The surface this binder covered was a mostly helical face of a hemerythrin-like domain-containing protein from Hyphomicrobiales, where nonpolar side chains lay among glutamates and arginines. The binder was an 82-residue minibinder that met this face with its second and third helices.

Target sequence: MKRAHREKLQLCDALERIADALPSVDRLKCLGTANVLVPLLRNIHRYEETIIFPAYEAAVQGSNASVASIPRLRAEHIEDECFADEVTEILLAIGHGETVENAEAIGFMLRGFFESLRRHIAFEREHVLPLIGIPDPG

Starting binder sequence: MRSFSEEFSASSAEDLREFESLAPEYKAVVERIRANDGPDWDRRNELFFAASRIGRRLYRSGRFSAEVAEFYREMYELSRAV

Structure prediction before any mutation:
């Protein structure tokens, strides 16, 4: 889990640098990010839904915490993956040399996406990981 | 029956009104976070993500304006400095 969060946060930092540089672009960085974005998220989300969330539900039964967080986190997984598909299309277009005609709109899409990931991670670090104590496989 | 395009246009008008309603509360929430006066990061995120959803719908419909872009960049920059 800690490694998964580190990888997602590194991706957020890369996306932030892309957004801050617009309308200037690094095509190789855009292509590299586009190629890993959705596979990484889907793999991490599958791990969370199959291992982390069941462990959290079990731990909550013995505490004052609420299971209401799980439906929210599952909904965020779905939304973030859909958003990642859109961001991937944007990054591929840039990486293949398409003109950046609306840099402000692209910056908006990138910032909305990586902030959503940061928020999701922050919630898991604050509220989920302390209850389950599952070691992050390195 | 109304066409998909006509229903979508009506929804976009509602989205713009919702967008405009978020700004005062967002700024107030961020000001409280900066001042450490009852900081509420959950509410900041709720408002930021609501604005993000609205902007994404406008983006998909081809109705993403410079005003919308400027507003969301300001929202991001306000909390980034915290």

All structures and binding effects described here were computed by a model, and none was measured in an experiment.

At the start, the binder's Arg56, Tyr59, Phe64 and Tyr72 lay against a nonpolar patch formed by the target's Phe83, Ala105, Phe108 and Met109. Several binder arginines formed salt bridges with acidic residues around it. Each step made one or more substitutions in the working design, the best sequence so far, and was judged against it.

The first step, G55F/R60K/F64Y/R80E, was computed to be strongly unfavorable. The binder's Gly55 had only grazed the target's Phe108, and its Phe64 had rested on Ala105 and Phe108. Binder Arg60 had paired with target Glu86, and binder Arg80 with Glu16 and Asp20. The variant could not be placed reliably, so its contacts are unknown. Crowding at position 55 or charge repulsion at 80 could have contributed.

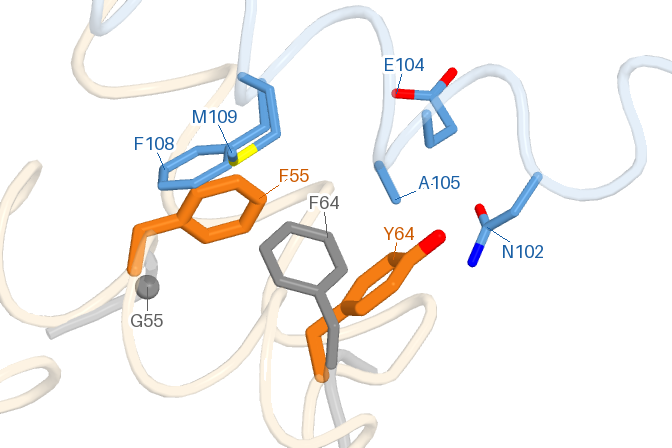
F64Y and G55F overlaid on the earlier pose near target Ala105, Phe108 and Met109, with old side chains gray, new ones orange and target residues blue. The close-ups each come from a single predicted structure, whose polar contacts are dashed; the description keeps to bonds found in a majority of the models.

With N45H/R56L/F64Y/Y76W, predicted binding was far weaker, and again no dependable pose emerged. The binder's Asn45 had touched target Arg119, and its Tyr76 had hydrogen-bonded to Glu16 while lying against Arg111, Phe114 and Glu115. Binder Arg56 had both packed on the nonpolar patch and paired with Glu79 and Glu86. Leucine cannot form those salt bridges, though it was only one of four possible causes.

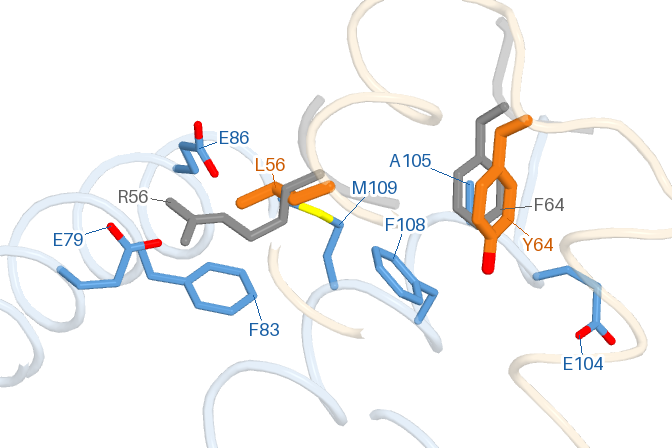
R56L and F64Y overlaid on the earlier pose, with target Glu79, Phe83, Glu86 and Phe108.

A51L/Y76V was far inferior by the score and left the binding mode uncertain. The binder's Ala51 had been just within reach of target Phe108, and leucine may not have fitted there. Valine at binder position 76 had neither the hydroxyl that bonded to target Glu16 nor the broad ring that covered its neighbors.

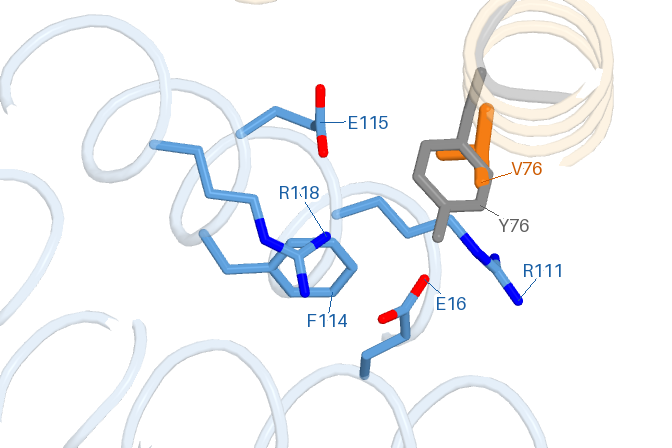
Y76V overlaid on the earlier pose, with target Glu16, Arg111, Phe114 and Glu115.

F49H, tried alone, was computed to be unfavorable. The binder's Phe49 had packed against target Ser116. Histidine is smaller and more polar and may have filled that spot less well, but there was no trustworthy pose in which to check.

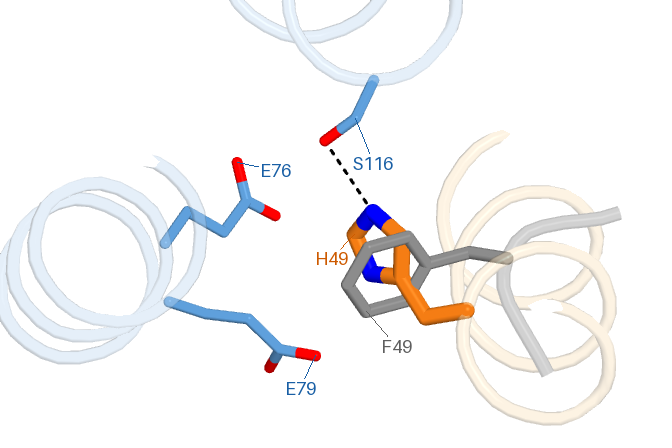
F49H with target Glu76, Glu79 and Ser116.

Next came N45Q/F49W/S52W/A69H, for which predicted binding was much weaker. All four side chains grew, including the binder's Ser52, which had lightly brushed target Phe83, Phe108 and Gly112, and its Ala69, which had touched Glu104. The model could not settle on a pose, perhaps because the added bulk held the helices apart.

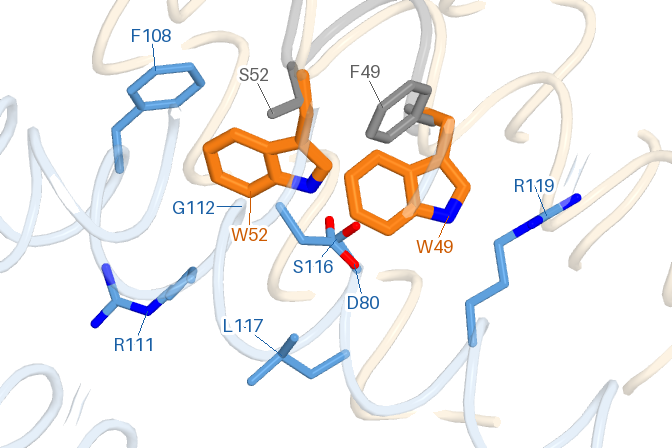
F49W and S52W overlaid on the earlier pose, with target Phe108, Gly112, Ser116 and Arg119.

The single substitution R80A was far inferior by the score. It removed the binder side chain that paired with the target's Glu16 and Asp20, and the placement became uncertain. The starting pose appears to have leaned heavily on this arginine.

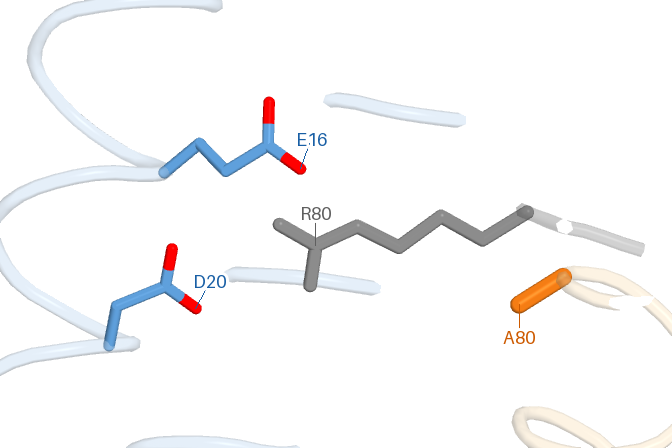
R80A with target Glu16 and Asp20.

F48Y/Y76F left predicted binding about the same, although the pose shifted. Binder residue 48 moved from target Glu115 to Ser116 and Arg119. Binder residue 76, now without a hydroxyl, lost its bond to Glu16 and lay on Arg111, Gly112 and Glu115. The binder's Trp41 gained contacts with target Val67, Phe123 and His127, while its Arg44 lost a salt bridge to Glu115. Gains and losses may have cancelled, and the pair was not kept.

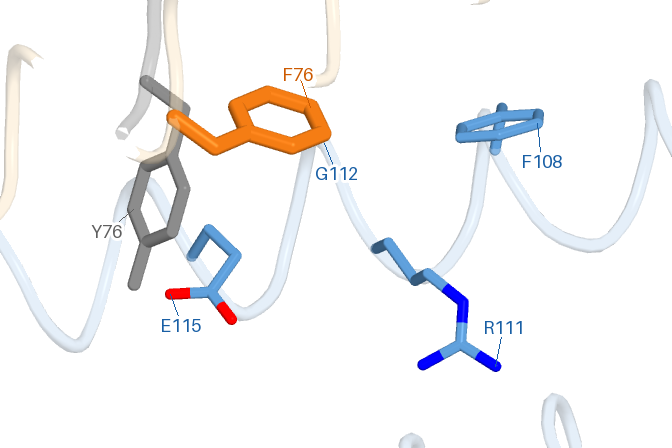
Y76F with target Phe108, Arg111, Gly112 and Glu115, the old binder overlaid on the new pose.

N36G was computed to be roughly neutral. This binder loop position made no lasting contact with the target as either residue. A hydrogen bond appeared between binder Tyr72 and the backbone of target Gly112, but the starting sequence remained the working design.

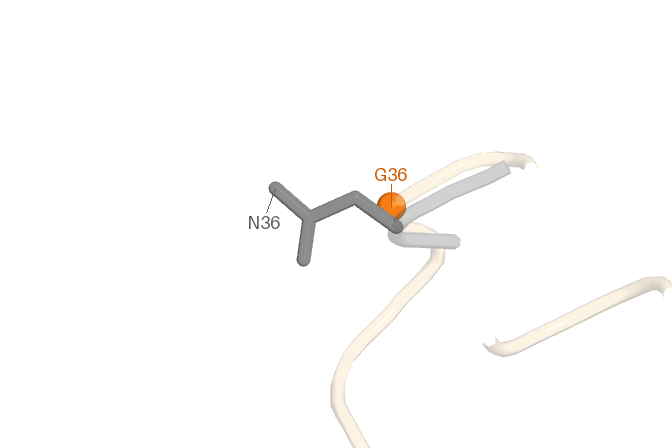
N36G with the old binder overlaid on the new pose and no target residue near enough to draw.

F49H/A66H/A69N/Y72F was far superior by the score and became the working design. The pose shifted, and the binder's His49 left target Ser116 to lie against Glu76 and Glu79 and hydrogen-bond with Arg119. Binder His66 and Asn69 both hydrogen-bonded to target Glu104, which their alanine predecessors could not do with a methyl group. Binder Phe72 kept the tyrosine's contact with Phe108. As in the F48Y/Y76F variant, binder Trp41 reached target Val67, Phe123 and His127, and the salt bridge from Arg44 to Glu115 was lost.

Polar side chains plausibly suited these acidic borders of the site. F49H had been unfavorable by itself, however, so any benefit from it seems to have depended on its companions, and no single substitution can take the credit.

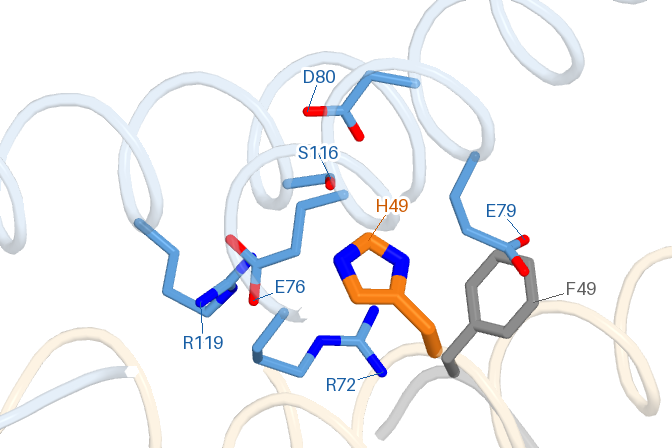
F49H with target Glu76, Glu79, Ser116 and Arg119, the old binder overlaid on the new pose.

Predicted binding became much weaker with R44V/F48I/Y59H/F72Y, which had no reliable pose. The binder's Arg44 had been close to the like-charged target Arg119, its Phe48 on Ser116 and Arg119, and its Phe72 on Phe108. Binder Tyr59 had covered target Ile90, Ala105 and Met109, a nonpolar group that histidine would probably suit less well. Whatever valine relieved at position 44 was evidently outweighed.

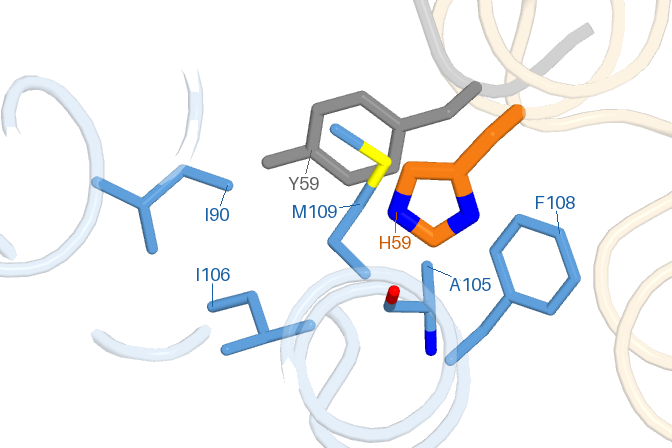
Y59H overlaid on the earlier pose, with target Ile90, Ala105, Ile106 and Met109.

Y59F made little difference by the score and was not adopted. The binder's phenylalanine kept the contacts with target Ile90, Ala105 and Met109 and added Ile106. This suggested that the ring did the work here and the hydroxyl was dispensable.

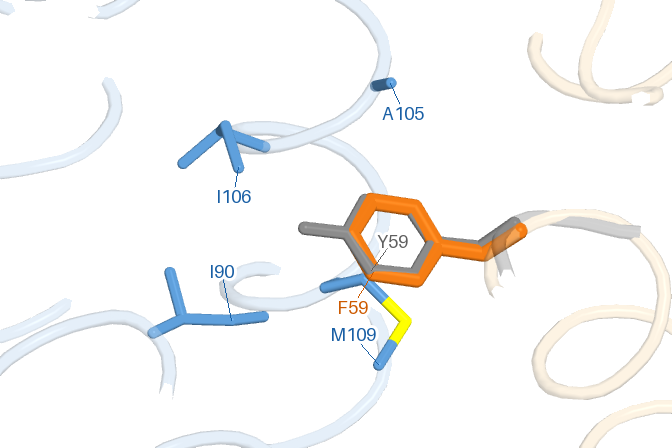
Y59F with target Ile90, Ala105, Ile106 and Met109.

S52L/Y76F was computed to be strongly favorable, and both substitutions were carried forward. Where the binder's Ser52 had hardly reached target Phe83, Leu52 packed against Phe83, Phe108 and Gly112. Binder Phe76 retained the tyrosine's contacts with target Arg111, Gly112 and Glu115 and added Phe108. Glycine leaves an opening on a helix surface, and the two nonpolar side chains probably filled the space around Gly112 more completely. Their shares cannot be separated, since the earlier, neutral test of Y76F had a different partner and background.

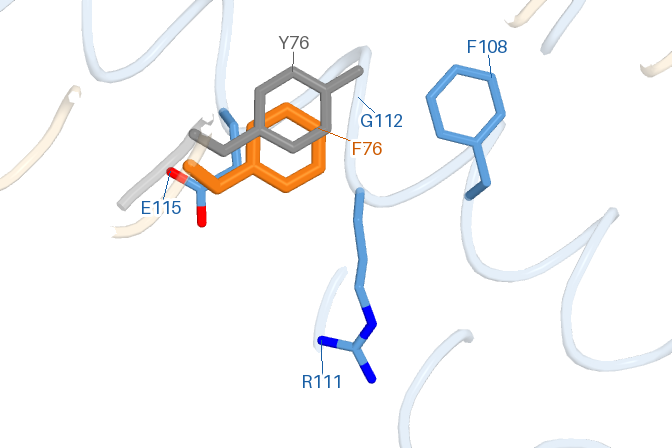
Y76F with target Phe108, Arg111, Gly112 and Glu115.

With N45S, predicted binding was stronger, and the serine joined the working design. The binder's Asn45 had touched target Glu76 and hydrogen-bonded to Arg119, whereas Ser45 hydrogen-bonded to both Arg72 and Glu76. Nearby, the backbone of binder Pro39 bonded to target Ser66, Trp41 reached Ala68, and Asp42 bonded to Ser69. The binder's Arg44 and Phe48 both came away from target Arg119, ending a close approach of two positive charges. The shorter side chain may have let this end of the helix settle against the target's loop.

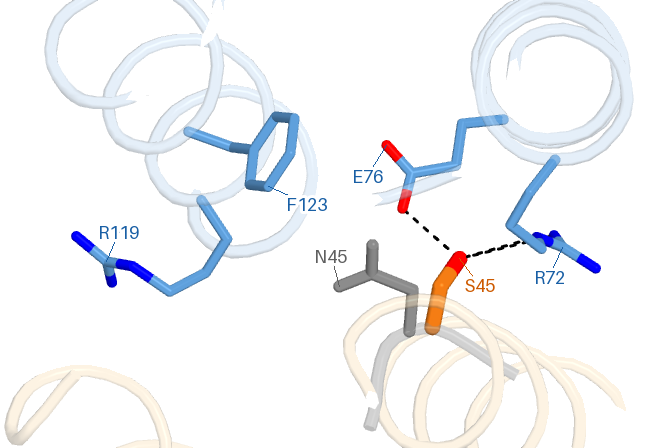
N45S with target Arg72, Glu76, Arg119 and Phe123.

D42G/S45E/E46S/F76E proved far inferior by the score. The binder's Gly42 lost the aspartate's hydrogen bonds to target Ser69, and its Ser46 scarcely reached Arg72, on which the glutamate had packed. Binder Glu45 gained a salt bridge with target Arg119 but sat near the like-charged Glu76. At binder position 76, glutamate gave up the ring's packing and faced target Glu115. The new salt bridge apparently could not pay for the repulsion and lost contacts.

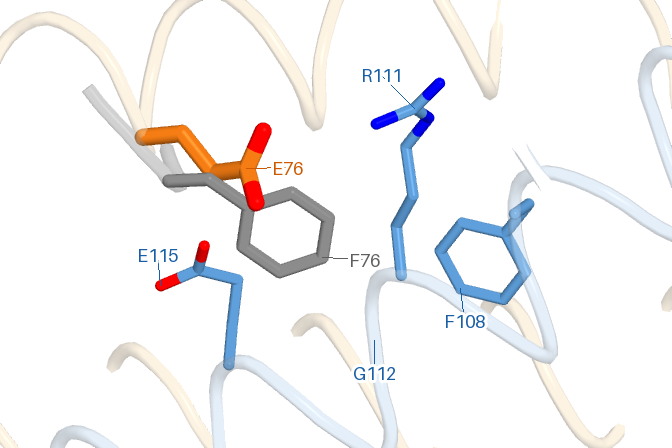
F76E with target Phe108, Arg111, Gly112 and Glu115.

W41N/S45G/L52I/R60H was computed to be highly unfavorable. The binder's Asn41 lost all of the tryptophan's packing on target Val67, Ala68, Phe123 and His127, and its Gly45 had no hydroxyl for Arg72 and Glu76. Binder Ile52 still met Phe83 and Phe108 but no longer Gly112, and binder His60 held Glu86 with a hydrogen bond in place of a salt bridge. Each substitution gave something up, so the cost may have been shared.

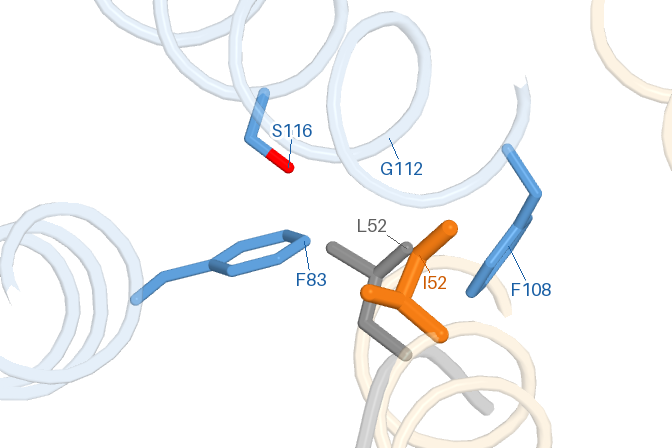
L52I with target Phe83, Phe108, Gly112 and Ser116.

Under A23L/Y59F, predicted binding was essentially unchanged, and the working design stayed as it was. Binder position 23, on the first helix, had no steady contact with the target before or after. Binder Phe59 covered the same target residues as the tyrosine, again suggesting that either ring would serve.

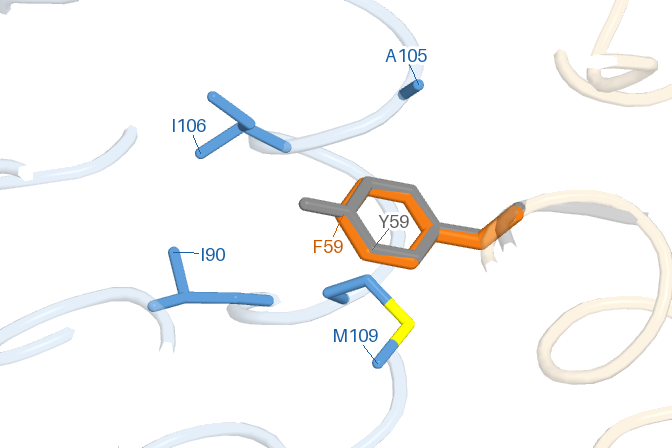
Y59F with target Ile90, Ala105, Ile106 and Met109.

The best design overall carried N45S/F49H/S52L/A66H/A69N/Y72F/Y76F. It was far superior to the start by the score, and its interface was modelled with confidence.

Final binder sequence: MRSFSEEFSASSAEDLREFESLAPEYKAVVERIRANDGPDWDRRSELFHAALRIGRRLYRSGRFSHEVNEFFREMFELSRAV

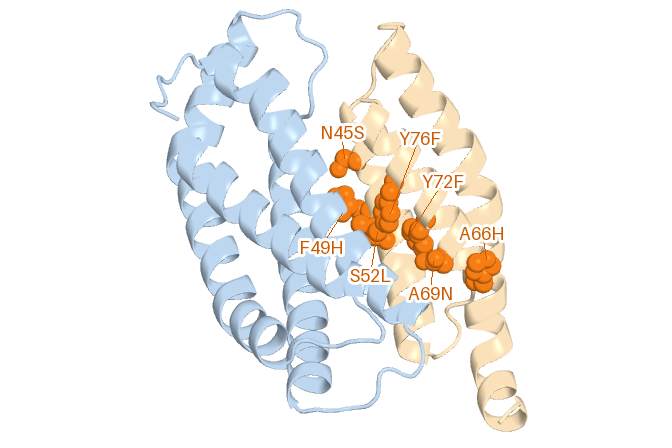
The final complex, with the target pale blue, the binder pale orange and side chains that differ from the start shown as orange spheres.

For this target, the predictions favored nonpolar packing at the center of the site. Leucine at binder position 52 and phenylalanines at 64, 72 and 76 surrounded target Phe108, with 52 and 76 also covering Gly112. Tyrosine or phenylalanine at binder position 59 suited target Ile90, Ala105, Ile106 and Met109, and binder Trp41 covered a separate patch around Val67, Phe123 and His127.

Around that center, the favored design offered positive charges and hydrogen bonds. Binder Arg53, Arg56 and Arg60 paired with target Glu79 and Glu86, Arg44 with Glu76, and Arg80 with Glu115. Binder His49 lay against target Glu76 and Glu79, and His66 and Asn69 bonded to Glu104. A small serine at binder position 45, the one substitution computed to help on its own, bridged target Arg72 and Glu76, while binder Asp42 held Ser69.

The predictions argued against removing binder Arg80, at least in the starting pose. More tentatively, because these changes came in groups, they disfavored acidic residues facing the target's glutamates, very bulky residues at binder positions 52 and 55, and trading the rings at 41, 59 or 76 for smaller or more polar side chains.